Engineer: The target is a DUF1795 domain-containing protein from Austwickia, or possibly one domain of it: MRSTPAHTHTDTTGDLTLAVPADWETLDDDTLSVGITLAVVAPCSPELEFRPNAVLTRSDIGHLSLTQWQENNEQILAERLTAYTPLDRFEEFTNGVVTDRRLADYVSPEGINVTMAQWSRARAGRGVTLTVTMATSDVPANTDLLDQIGDSFHWVDQA

The starting design is a 65-residue minibinder: MSIVFFLFDYKEDGVETPVVLPFSDNSGKSEEEIREIVRKYYEKHKDNPDFKEEVKALEEYLKKK

Backbone model:
Amino acid sequence: MRSTPAHTHTDTTGDLTLAVPADWETLDDDTLSVGITLAVVAPCSPELEFRPNAVLTRSDIGHLSLTQWQENNEQILAERLTAYTPLDRFEEFTNGVVTDRRLADYVSPEGINVTMAQWSRARAGRGVTLTVTMATSDVPANTDLLDQIGDSFHWVDQA
Amino acid sequence: MSIVFFLFDYKEDGVETPVVLPFSDNSGKSEEEIREIVRKYYEKHKDNPDFKEEVKALEEYLKKK
């Protein structure tokens, strides 16, 4: 994965950008659930148990702050994901933007232990979240990739 | 395609809380094989009242051909 040059995508709303390895496949808009504005997946490989993927979501969050919204999300994640295990959670301030970051493990419906990394932001009653998921066994070799993907997540007018 | 995403969007008081759940198998499974994984997950949870919204989304997926 790291040998492939990165490719920048704009989500379906036109508001968000993300860079992932260029060989990752973009799923067609007509296959996505409402609320998912971009989904990109690593190529199939017989050596992988689980295809790494990055998903952007956009939500109405009403009057909640980022912190309040993400506290709600944590409760829902812990209730709904199988064997949910929080690993890290913090807010950071970069490039004029506050981001809530979450790292957690859970067990997929296929029975694979996966790690979920999330970057969430809030603006004007809207929440946006980048979720990158991969097999937990693949994380140690891919921490730089996770950081690179997360660092590439921007609002279009932010850059 | 060997990956399917469900968004379980929990709405309360005008606030959406998304849970993204990828169903992915890197073995190159067919659409029918992925549907069977989804069906097994549905059968495991269909009578659990705590998973009512998830079950509804899975039923809608499984009804489509």

What is the site like?

Analyst: It spans target strands bearing Val41 and Val55, a helical stretch from Trp69 to Arg80, and loops, including one from Cys44 to Arg51. All structures and binding effects here are computed, not measured.

Engineer: What does V15Q do? Binder Val15, in the second strand, rests against target Ile61 and Leu64.

Analyst: The mutant scores far below the start and has no reliable pose. Glutamine is probably too polar or too long for that hydrophobic patch.

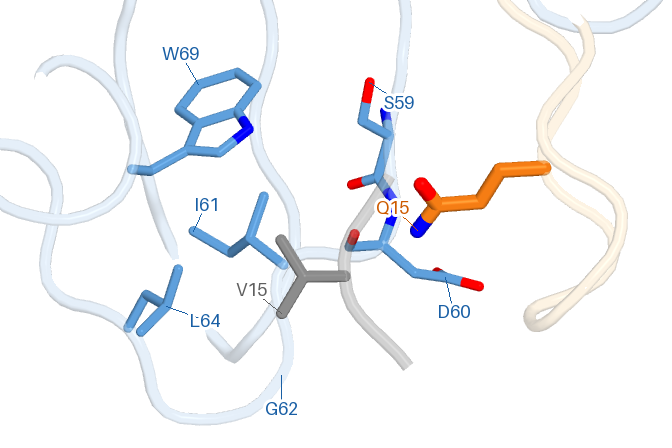
V15Q overlaid on the earlier pose near target Ile61 and Leu64, with the old side chain gray, the new one orange and target residues blue. The close-ups each come from a single predicted structure, whose polar contacts are dashed; the discussion ignores those that don't recur across predictions.

Engineer: And N26Y? Binder Asn26, in a loop, lies against target Cys44, Ser45 and Leu48 through Arg51, hydrogen bonding to the Ser45 and Leu48 backbones.

Analyst: Predicted binding is much weaker, and the binder's placement is uncertain. A bulky ring likely cannot reproduce the small amide's hydrogen bonds.

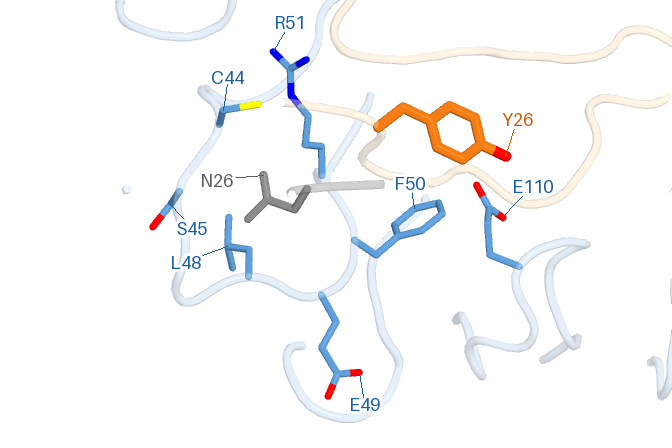
N26Y overlaid on the earlier pose near target Ser45, Leu48 and Phe50.

Engineer: Binder Tyr10, in the first strand, touches target Ile76 and Arg80. What about Y10N?

Analyst: It scores below the start, without a dependable pose. Asparagine may be too short to cover that helical surface.

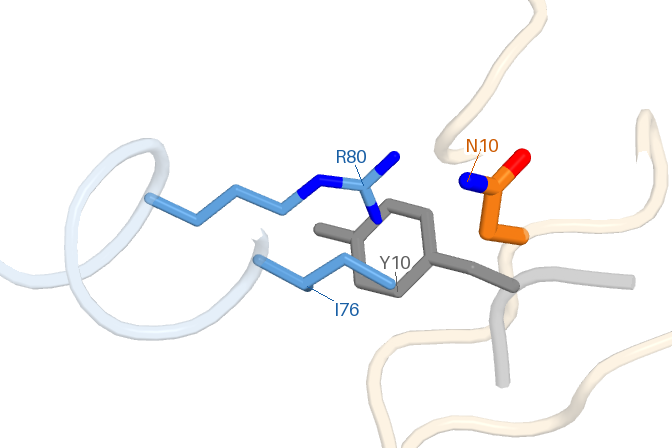
Y10N with target Ile76 and Arg80.

Engineer: How does F6R/F51Y fare? Binder Phe6, in the first strand, grazes target Ser33, and binder Phe51, in a loop, grazes target Arg80.

Analyst: Predicted affinity is far lower, with no clear pose. Such light contacts don't explain the drop, and neither mutation can be singled out.

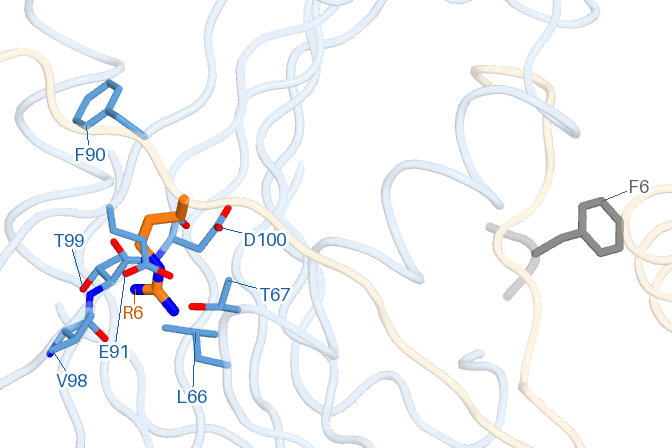
F6R overlaid on the earlier pose near target Leu66, Phe90 and Val98.

Engineer: What about L7N/S27P? Binder Leu7, in the first strand, meets target Gly35 and Ile36, while binder Ser27, in a loop, has no lasting contact.

Analyst: This mutant scores above the start and becomes the best design so far. Asn7 still touches Ile36, and hydrogen bonds to the target's Val34 backbone and, through its own backbone, to Ser33. Pro27 only brushes target Leu48, and binder Phe51 settles against target Arg80. New hydrogen bonds or a stiffer loop could be responsible, but the mutations aren't separated.

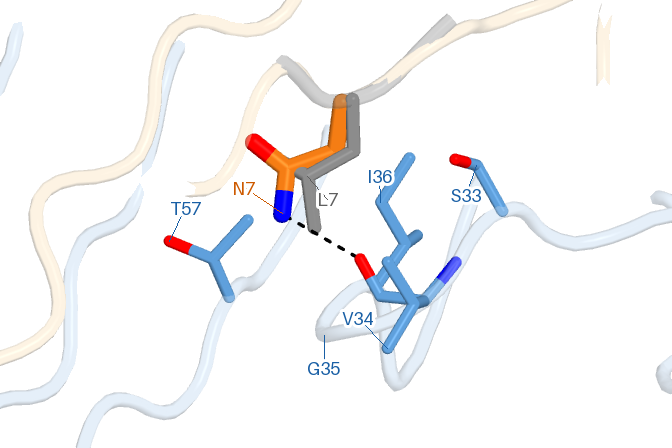
L7N with target Ser33, Val34 and Ile36.

Engineer: From that design, what does N7M/N26F do? Both binder asparagines hydrogen bond to target loop backbones.

Analyst: It is predicted to impair binding severely, leaving no trustworthy pose. Neither new side chain can replace those bonds, a plausible cost at either position.

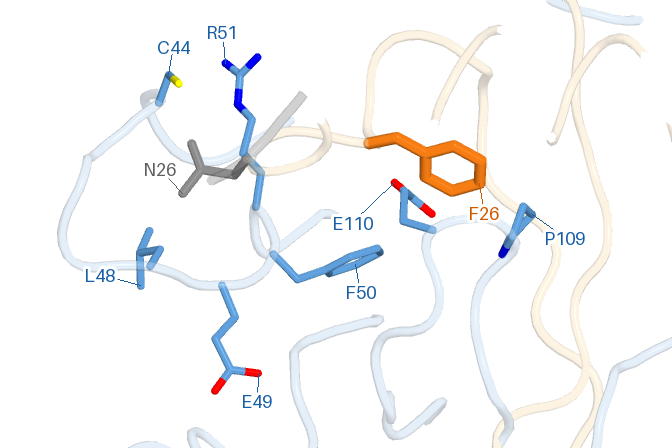
N26F overlaid on the earlier pose near target Cys44, Leu48 and Phe50.

Engineer: And N26W alone, replacing the amide bonded to target Ser45 and Leu48?

Analyst: It scores far below the best design so far and cannot be placed reliably. Like tyrosine, tryptophan seems too large for this loop.

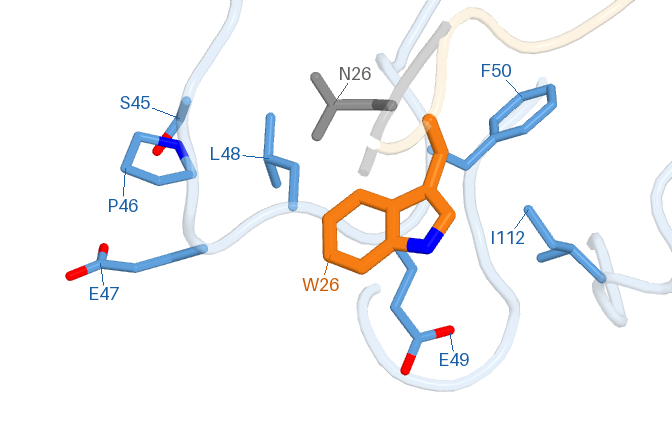
N26W with target Ser45, Leu48 and Phe50.

Engineer: What of E54D? Binder Glu54, in the second helix, formed a salt bridge with target Arg80 at the start but has no steady contact now.

Analyst: Predicted binding is much weaker, with the pose unresolved. Current contacts don't explain this, though aspartate is shorter and generally less suited to helices.

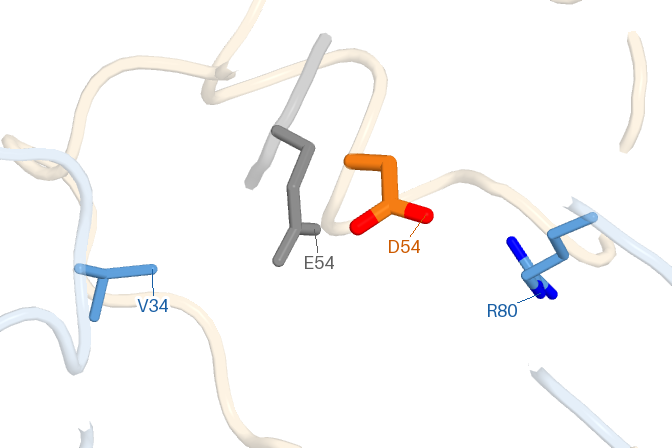
E54D overlaid on the earlier pose near target Val34 and Arg80.

Engineer: How about V15N/D25Y? Binder Val15 sits on target Ile61 and Leu64, and binder Asp25, in a loop, forms a salt bridge with target Arg51.

Analyst: Predicted affinity is much lower, and no convincing pose emerges. Losing hydrophobic contact, the charge pair or both could account for it.

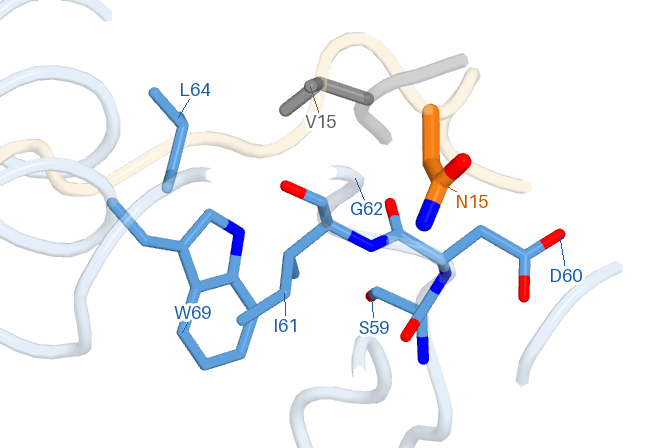
V15N overlaid on the earlier pose near target Ile61 and Leu64.

Engineer: Binder Thr17, in the second strand, touches target Asn73 and Ile76. What does T17W do?

Analyst: It is predicted to improve binding, and joins L7N/S27P in the best design so far. Trp17 lies against target Trp69, Asn72, Asn73 and Ile76 and hydrogen bonds to the Trp69 backbone. Binder Pro18 gains a backbone hydrogen bond to Asn73, though binder Tyr10 loses contact with Arg80. The broad indole probably helps by covering more of the helix.

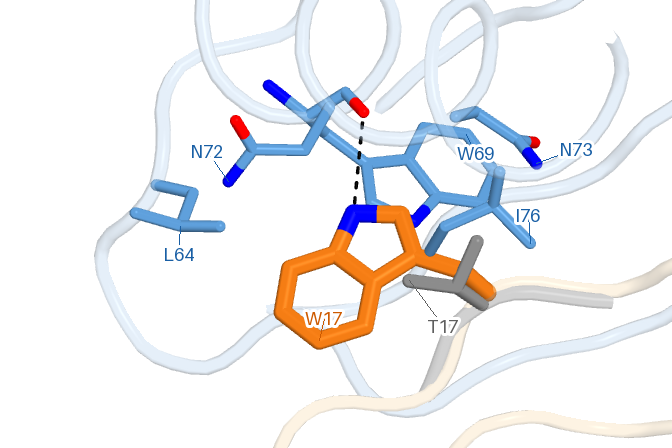
T17W with target Trp69, Asn72, Asn73 and Ile76.

Engineer: And D25N/F51Y? Binder Asp25 pairs with target Arg51, and binder Phe51 leans on target Arg80.

Analyst: The mutant scores far below the best design so far, with no credible pose. Removing the charge or adding the hydroxyl may be costly, but their shares are unknown.

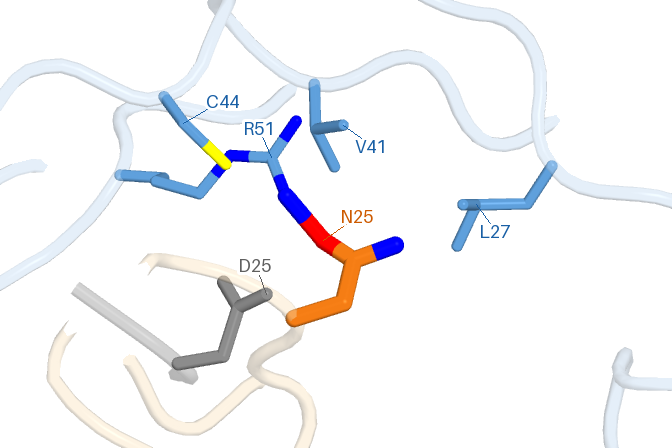
D25N with target Leu27, Val41, Cys44 and Arg51.

Engineer: What about E12K/D25N? It alters the same partner of Arg51, plus binder Glu12, a first-strand residue without stable target contact.

Analyst: Predicted binding is weaker. Lys12 makes no steady contact either, and Asn25 only skims target Arg51 and Glu110. The lost salt bridge is a likely cause, consistent with every Asp25 mutant, although none changes it alone.

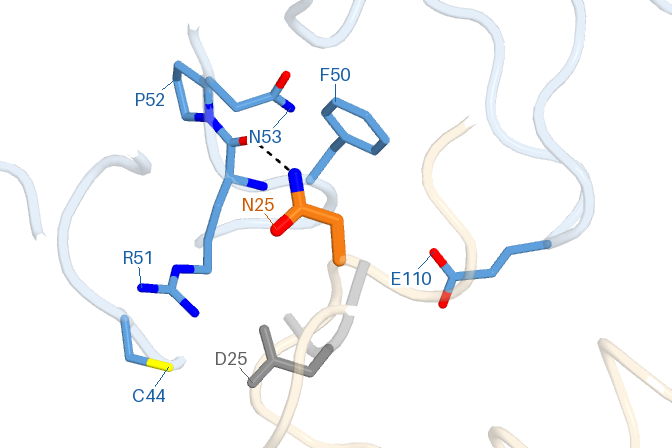
D25N with target Phe50, Arg51 and Glu110.

Engineer: Binder Pro22, in the second strand, contacts target Phe50. How does P22N do?

Analyst: Predicted affinity is higher, so the best design so far now includes it. Asn22 still touches Phe50, so local contacts don't explain the gain. Elsewhere, binder Tyr10 regains target Arg80 with a hydrogen bond and binder Met1 reaches target Val41, while some other contacts disappear. Removing proline may let the strand adjust.

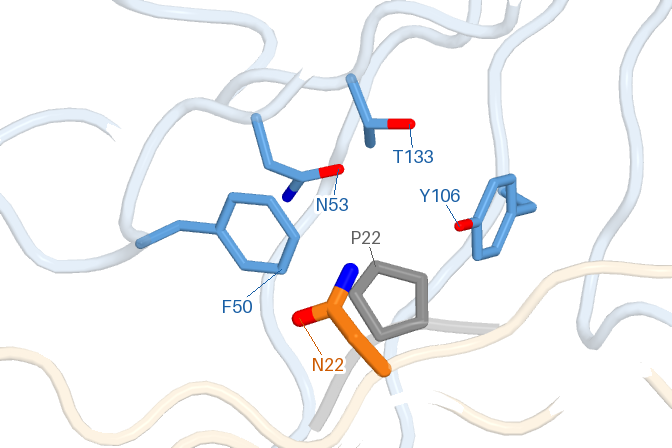
P22N with target Phe50, Asn53 and Tyr106.

Engineer: What does S24D do? Binder Ser24, in a loop, touches target Phe50 and hydrogen bonds to the Arg51 backbone and, through its own backbone, to Glu110.

Analyst: It is predicted to impair binding greatly, and the pose is uncertain. Aspartate may crowd this spot or repel Glu110.

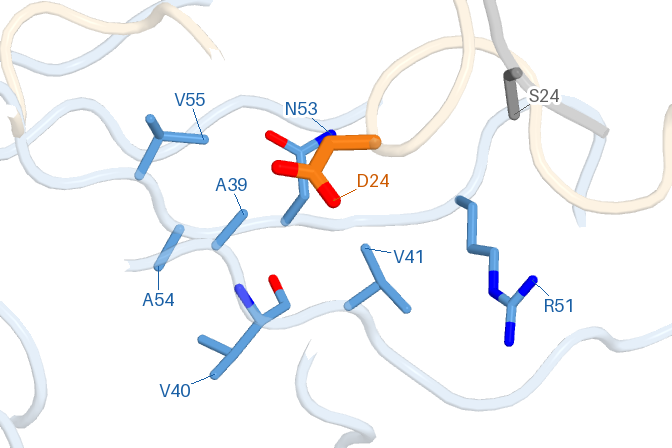
S24D overlaid on the earlier pose near target Val41, Arg51 and Asn53.

Engineer: And E16Y? Binder Glu16, in the second strand, touches target Ser59 and the like-charged Asp60. It hydrogen bonds to the Asp60 backbone, and its own backbone bonds to Asp60 and Trp69.

Analyst: It scores far below the best design so far, with no reliable placement. Any relief of repulsion seems outweighed, perhaps because the ring disrupts those bonds.

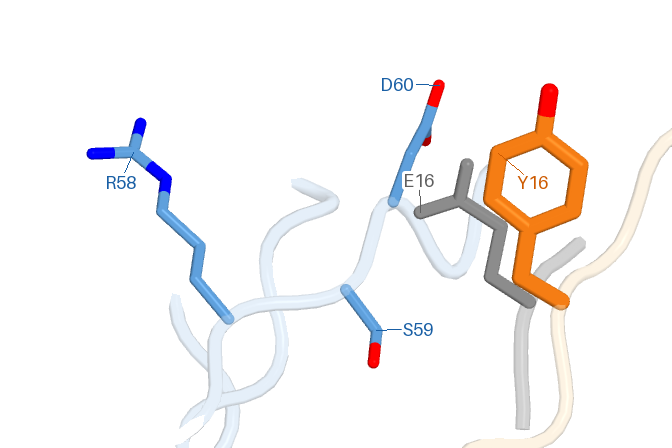
E16Y with target Arg58, Ser59 and Asp60.

Engineer: How does N26Y fare in the current design, where binder Asn26 still bonds to target Ser45 and Leu48?

Analyst: Predicted binding is again much weaker, without a clear pose. The mutations elsewhere apparently make no room for a ring here.

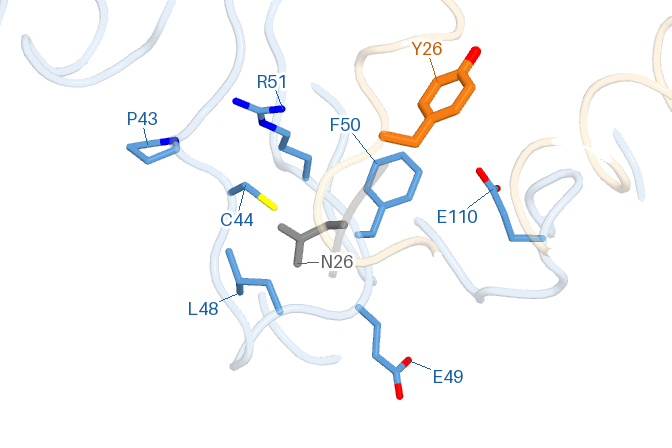
N26Y overlaid on the earlier pose near target Cys44, Leu48 and Arg51.

Engineer: What about W17F? Binder Trp17 covers target Trp69, Asn72, Asn73 and Ile76 and bonds to the Trp69 backbone.

Analyst: Predicted affinity is lower. Phe17 touches the same residues but lacks the hydrogen bond, suggesting that the indole's NH or its larger surface matters.

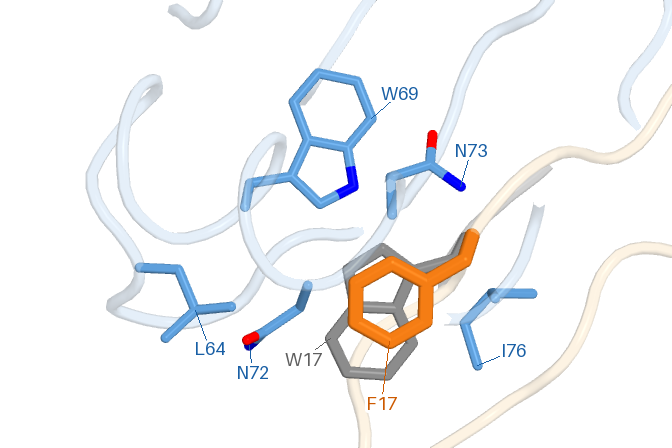
W17F with target Trp69, Asn72, Asn73 and Ile76.

Engineer: And W17S, replacing that same tryptophan against the helix?

Analyst: It scores far below the best design so far. Ser17 hydrogen bonds to target Asn73, but the packing along the helix is gone, as is binder Pro18's backbone bond. A small polar contact apparently cannot replace that coverage.

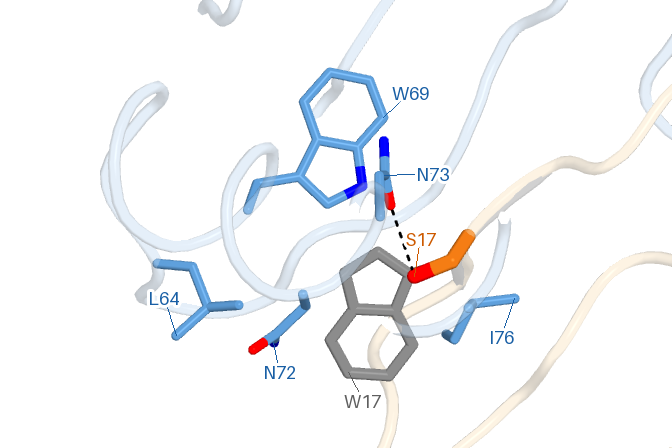
W17S with target Trp69, Asn73 and Ile76.

Engineer: Which design is best overall?

Analyst: The one carrying L7N/T17W/P22N/S27P, which scores far above the start and has a confidently predicted interface: MSIVFFNFDYKEDGVEWPVVLNFSDNPGKSEEEIREIVRKYYEKHKDNPDFKEEVKALEEYLKKK

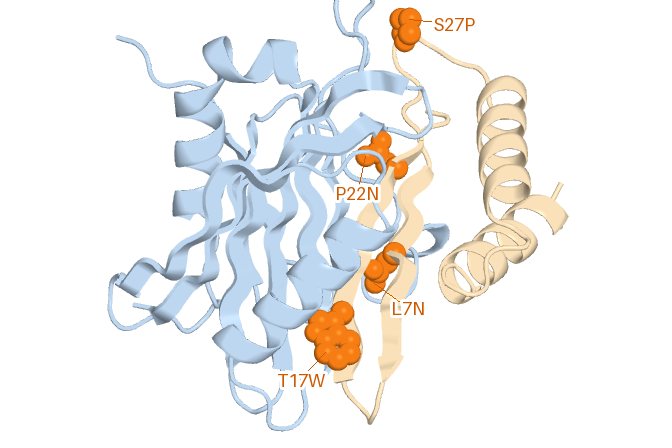
The final complex, with the target pale blue, the binder pale orange and side chains that differ from the start as orange spheres.

Engineer: What does this target want from a binder?

Analyst: Along the binder's second strand, the predictions favor hydrophobic valine at 15 against target Ile61 and Leu64, glutamate at 16 bonding to the Asp60 backbone, and tryptophan at 17, which both covers the target helix and donates a hydrogen bond. They prefer asparagine to proline at 22.

In the following loop, they favor compact polar residues: Ser24 and Asn26 for the target's backbone, and probably Asp25 for target Arg51. Binder Tyr10 and Glu54 suit target Arg80 and are preferred to the shorter replacements tried, while Asn7 and Pro27 are supported only as a pair.

The predictions argue against aromatic rings at binder position 26, tyrosine at 16, polar amides at 15, aspartate at 24 and smaller side chains at 17.